Client: The target is bacterial 2-amino-4-hydroxy-6-hydroxymethyldihydropteridine pyrophosphokinase.

Target sequence: MATVYLGLGANLGDRRANLDAALAALRAHPRIRVLAVSSFIDTAPAGGPPGQPAYLNGAACIETDLEPQTLLEECKRIERALGRTGGGPRWGPRPADLDILLYDQRIVDEPDLVIPHLGLRERRFVLVPLAQIAPDARDPVTGLSIRELAAGVEESG

Starting minibinder: SLDGLSPEELDRELREIFREDPEFWGWILALIKAGDEEFGRAFVKALKVDSVEELIAFLEEVLAEQ

Computed backbone of the complex, before any changes:
Amino acid sequence: MATVYLGLGANLGDRRANLDAALAALRAHPRIRVLAVSSFIDTAPAGGPPGQPAYLNGAACIETDLEPQTLLEECKRIERALGRTGGGPRWGPRPADLDILLYDQRIVDEPDLVIPHLGLRERRFVLVPLAQIAPDARDPVTGLSIRELAAGVEESG
Amino acid sequence: SLDGLSPEELDRELREIFREDPEFWGWILALIKAGDEEFGRAFVKALKVDSVEELIAFLEEVLAEQ
């Protein structure tokens, strides 16, 4: 069994409903157990075209016996199913994003999968919700806790 | 999106969605039937159906065809 932290994001349609559906899909999965979920925060679009919808972001802690690549495939499966519930084409925009932020203390560097997630050390919308549920979890790359990473992003501004 | 579809169009689209991954939707159905209505409500909102009971009926009908 591995402890994994997921990033959650939605910026299309009813963003809260889309995240609630993603969480429900995770809880329904027979090899995934959801241990904790952060509150969700609004994240203003940064530097994109005018009229871009704001993200709703959160984090979840799960327990799973799925290997990192298989877990990625299951996250994509959930994203595709939810993309279909939004009425979009099979290859269209997805209503919820599921990102693997940390997988135990493993470092994975493959073309389609990088763990810890590249945004973990730089993005406030990742770190703030993650710090709510896992402030003492550690980034195996830097050795810093999530609390320390979150403080660094705010100071570096 | 499912917004703005007639009842007949919504029914057709939902059946297509459920048939694309019946194993996944079987997991959703099992969770809802175990009495976890909060999770069922998340999908009711996402799928634009009227109730958890309607969602269960749709899922049972389509998944029984498999």

Consultant: All structures and effects on binding here are computed predictions, not measurements.

Client: What does W27F do? In the binder's second helix, W27 rests against target A28, H29, P30 and R77.

Consultant: It is predicted to diminish binding sharply, and no reliable bound arrangement emerges. This template, the best design so far, may depend on the indole's reach or polar NH, which phenylalanine lacks.

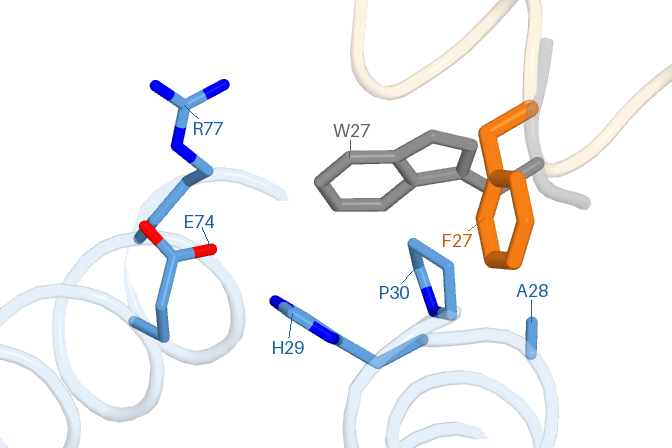
W27F beside target A28, H29, P30, E74 and R77, with the old side chain gray, the new one orange and target residues blue. Each close-up shows one of several predicted models, with close polar atoms joined by dashes; only those that persist from model to model count as bonds in the text.

Client: And F43S, in helix 3? F43 touches target A21, A24 and L82.

Consultant: That variant comes out far behind in the prediction, with its placement uncertain. Small, polar serine probably leaves this hydrophobic patch uncovered.

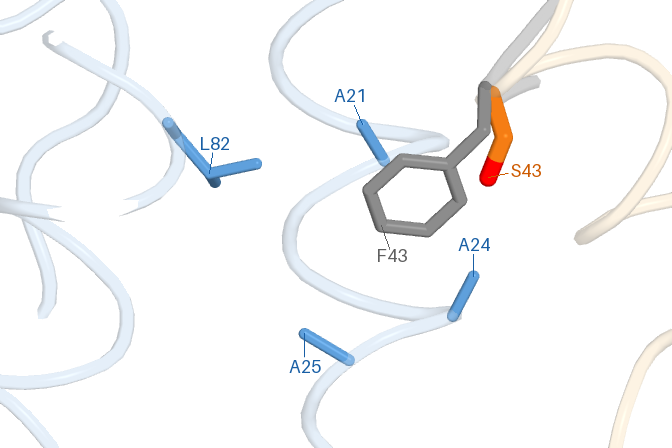
F43S laid onto the template's pose, with target A21, A24, A25 and L82.

Client: E16 in binder helix 1 forms a salt bridge with target R84. What about E16D?

Consultant: Predicted binding is essentially unchanged. The shorter aspartate only grazes R84, which suggests this bridge is dispensable.

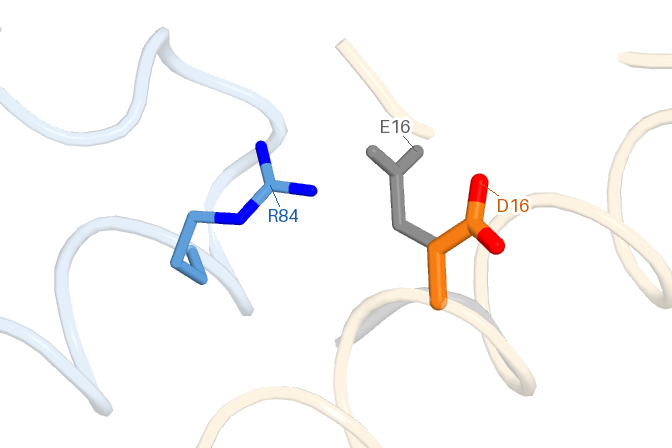
E16D with target R84.

Client: How does A30E fare? This helix 2 alanine has no consistent contact with the target.

Consultant: It comes out level in the prediction. Glutamate finds no lasting partner either, and a new contact between binder E20 and target R90 brings no evident benefit.

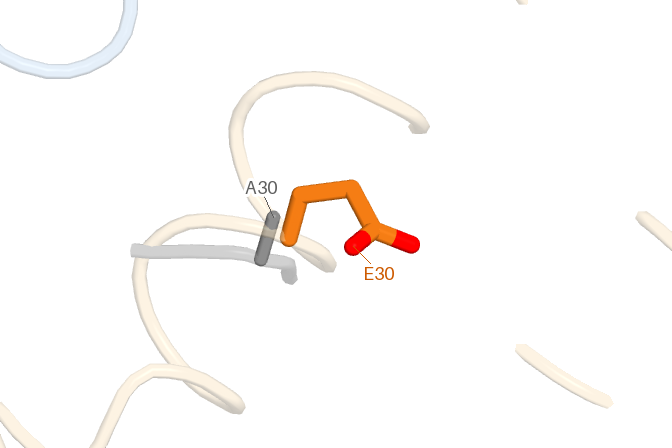
A30E, with no target residue close enough to draw.

Client: What about L47V, where the helix 3 leucine lies against target T85?

Consultant: The mutation is predicted to diminish binding greatly, and the binder cannot be placed with confidence. Valine may be too short to reach T85, and its branching near the backbone suits a helix less well.

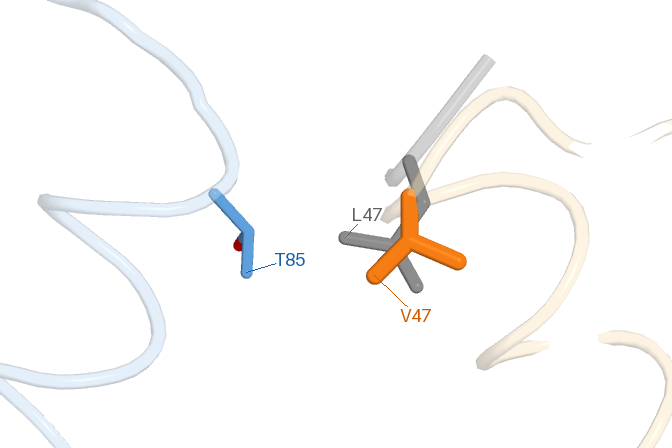
L47V with target T85.

Client: I28 in binder helix 2 meets target A25. What happens with I28Y?

Consultant: It falls far behind the template in the prediction. There is no dependable complex to inspect, but tyrosine is plausibly too bulky for the space against the target's helix.

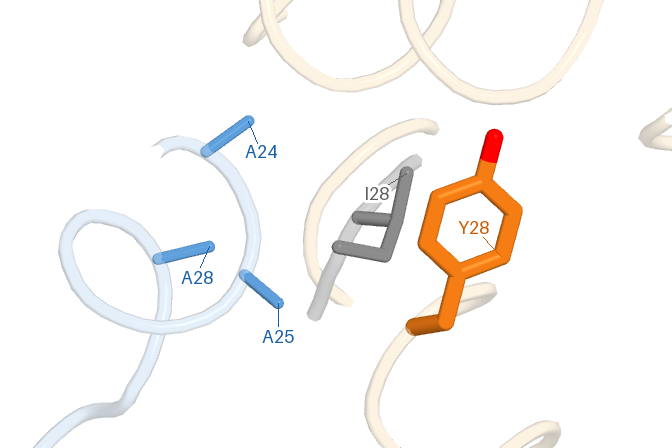
I28Y with target A24, A25 and A28.

Client: And A57R? That alanine sits in helix 4, without a regular partner on the target.

Consultant: A57R is predicted to boost binding, and this variant becomes the template. Arginine also makes no persistent target contact, so the contacts do not explain the gain.

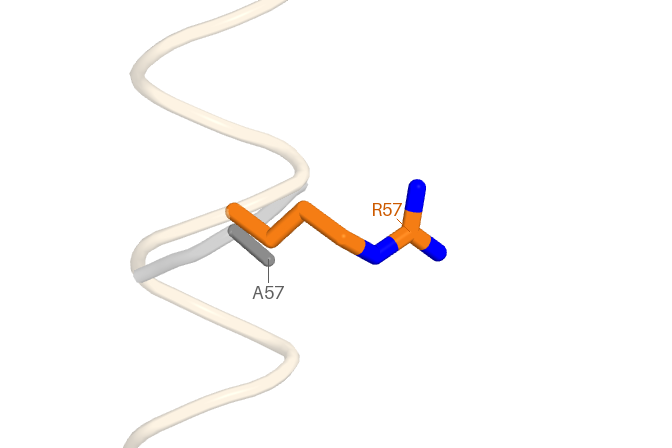
A57R, with no target residue near enough to show.

Client: A46 in binder helix 3 just brushes target T85. What does A46V do?

Consultant: It comes out far ahead in the prediction and is carried forward. Valine nestles against target A17, A21 and T85, so its extra methyl groups probably fill a gap. Elsewhere, binder S1 gains a hydrogen bond between its backbone and that of target G86, while binder W25 loses its contact with T85.

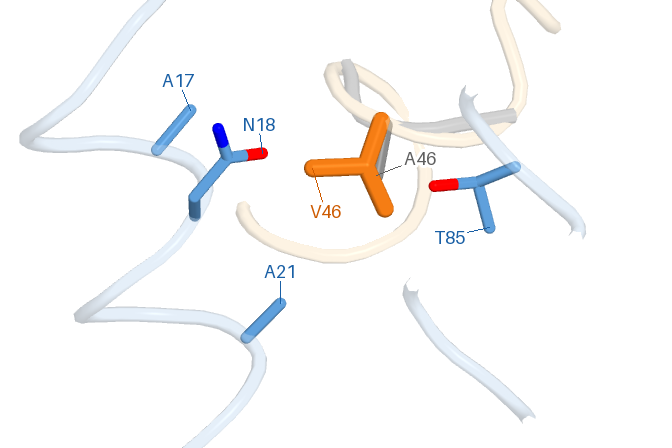
A46V with target A17, N18, A21 and T85.

Client: What about E20N? In binder helix 1, E20 both leans on target R84 and pairs with its charge.

Consultant: The prediction shows no real change, so the template stays. Asparagine keeps the packing without the salt bridge, implying that the charge adds little here.

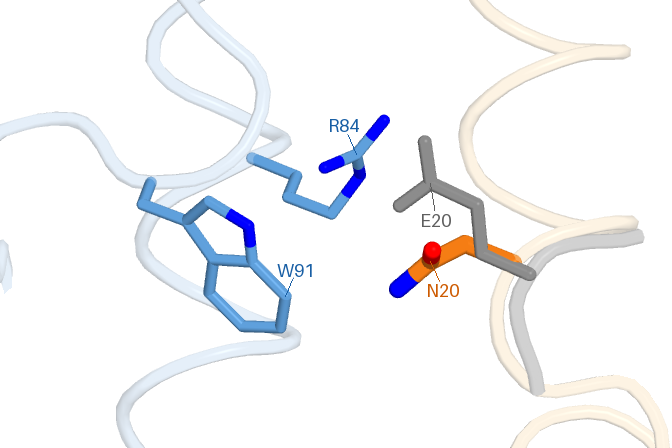
E20N with target R84 and W91.

Client: G26 in binder helix 2 has no stable target contact. How does G26R compare?

Consultant: It is predicted neither to boost nor to diminish binding. Arginine does not engage the target either, which probably explains the indifference.

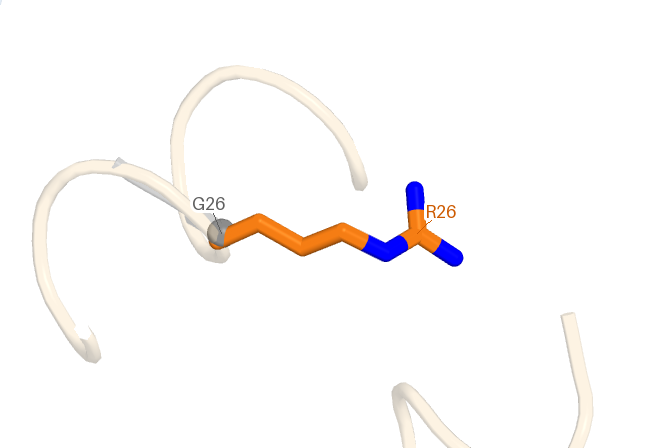
G26R, with no target residue within drawing range.

Client: And F39A? That helix 3 ring lies against target A24 and R27.

Consultant: The variant comes out ahead in the prediction and becomes the template. Alanine hardly reaches those residues, but D36 in a binder loop gains a salt bridge with target R27. Removing the ring may give that arginine room to meet the aspartate.

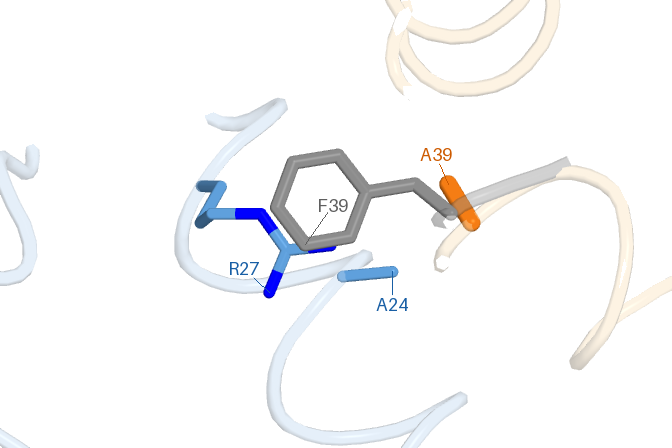
F39A with target A24 and R27.

Client: Binder D21, in the loop before helix 2, forms a salt bridge with target R77. What about D21S?

Consultant: Predicted binding holds steady, and the mutation is not kept. Serine has no lasting target contact, while binder W25 again touches target T85. The lost bridge may be minor, or offset by that contact.

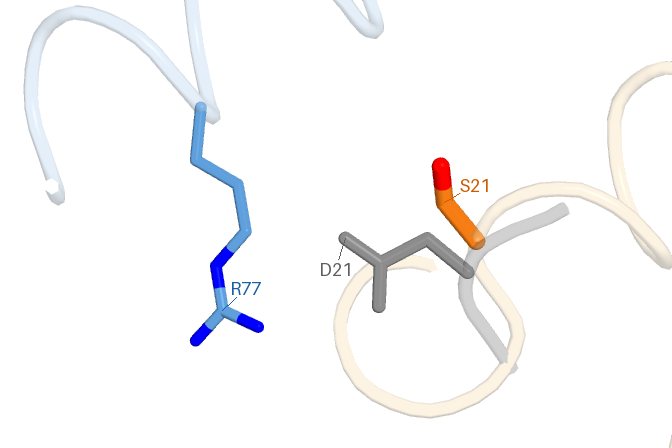
D21S with target R77.

Client: E23 in binder helix 2 also pairs with target R77. What does E23Q do?

Consultant: It ties with the template in the prediction. Glutamine makes a hydrogen bond to R77, apparently an adequate substitute for the salt bridge.

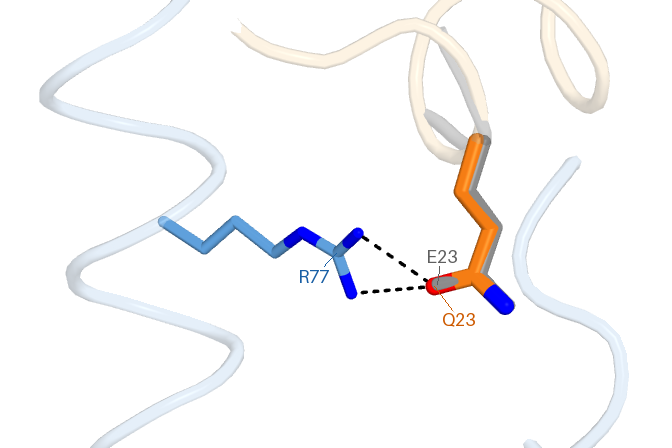
E23Q with target R77.

Client: And S1N, at the binder's N-terminus, where serine skims target G86 and G87?

Consultant: No appreciable change in binding is predicted. Asparagine skims the same glycines and target G88, probably too lightly to matter.

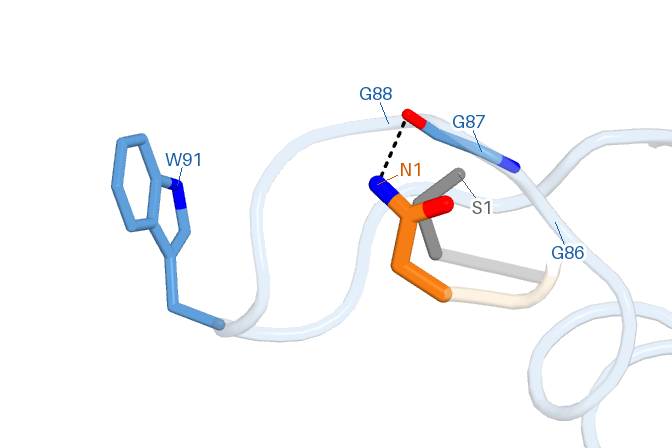
S1N with target G86, G87, G88 and W91.

Client: What about F43Q, replacing the ring that covers target A21, A24 and L82?

Consultant: That is predicted to diminish binding. Glutamine only grazes A21 and A24 and loses L82, and a salt bridge between binder E13 and target R84 also disappears. Like serine, it seems a poor polar match for a nonpolar patch, though the different templates prevent a direct comparison of the two.

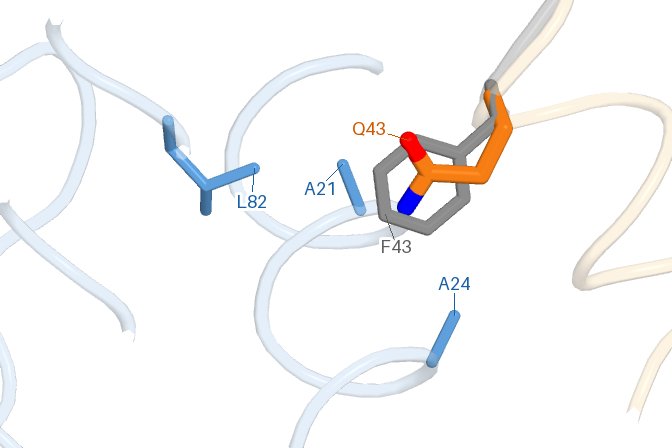
F43Q with target A21, A24 and L82.

Client: How does W27R fare, given the tryptophan's contacts with target A28, H29, P30 and R77?

Consultant: It comes out about even in the prediction. The new arginine still lies against target A28 and H29 and forms a salt bridge with target E74, but it sits near the like charge of R77. Binder F43 also loses contact with target A24. These gains and losses may cancel.

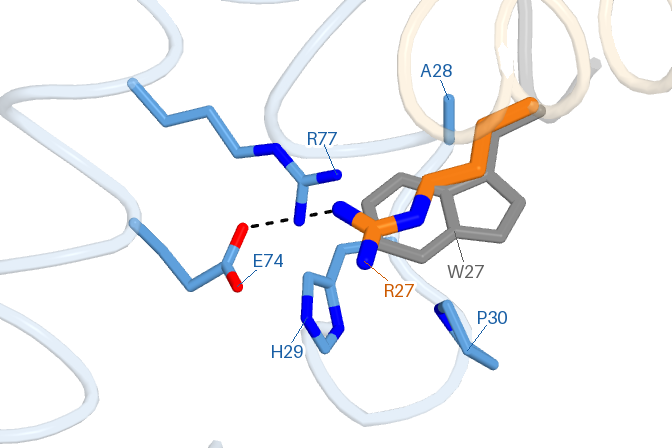
W27R with target A28, H29, P30, E74 and R77.

Client: And W27H, replacing that same tryptophan on the same patch?

Consultant: Predicted binding is again much the same, so tryptophan stays. Histidine retains contact with target A28 and P30. Tryptophan, arginine and histidine all offer a flat group with polar nitrogen, which may distinguish them from phenylalanine. However, W27F belongs to the starting template, and the present one may simply be more forgiving.

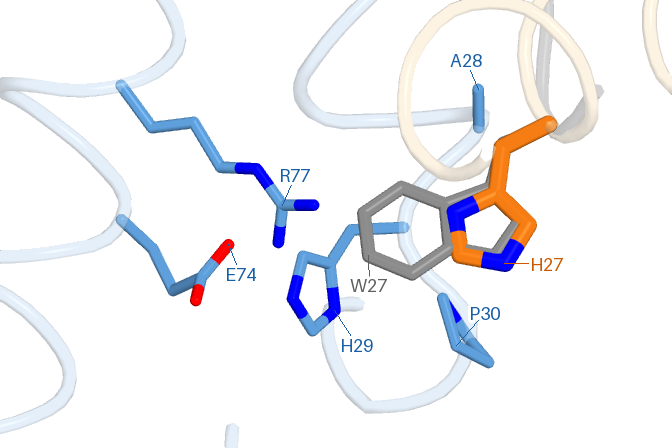
W27H with target A28, H29, P30, E74 and R77.

Client: Which design is best overall?

Consultant: The variant with F39A+A46V+A57R, which comes out far ahead of the start in the prediction and has a confidently modelled interface.

Its sequence: SLDGLSPEELDRELREIFREDPEFWGWILALIKAGDEEAGRAFVKVLKVDSVEELIRFLEEVLAEQ

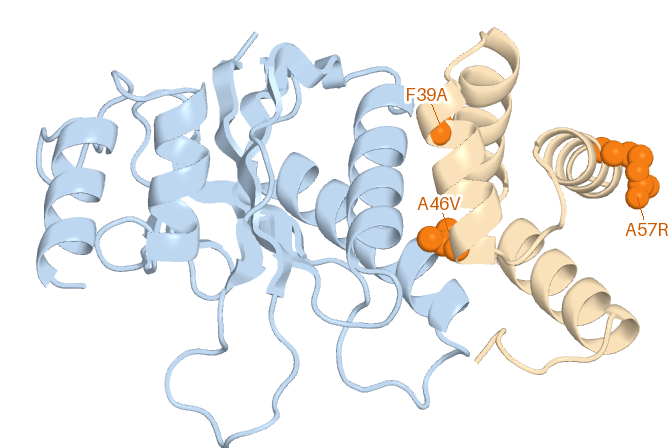
The whole complex, with the target pale blue, the binder pale orange and the side chains of F39A+A46V+A57R as orange spheres.

Client: So what does this target want from a binder?

Consultant: The predictions favor closely fitted hydrophobic side chains against its alanine-rich helices. On binder helix 3, that means a large nonpolar residue like F43 over target A21, A24 and L82, valine at 46 against target A17 and A21, and leucine at 47 reaching target T85. On helix 2, I28 suits target A25. Binder F24 and L31 also pack into the interface, though no variant tests them.

Around that core, the predictions favor a small residue at binder position 39, probably letting D36 reach target R27, and arginine at 57 for unexplained reasons. Binder position 27 accepts tryptophan, arginine or histidine in the best design. The binder's acidic residues complement target R77 and R84, but each of those bridges that is mutated appears dispensable on its own.

The changes to avoid in the binder, by these predictions, are polar residues at 43, a shorter branched side chain at 47, a bulky ring at 28 and, at least on the starting template, phenylalanine at 27.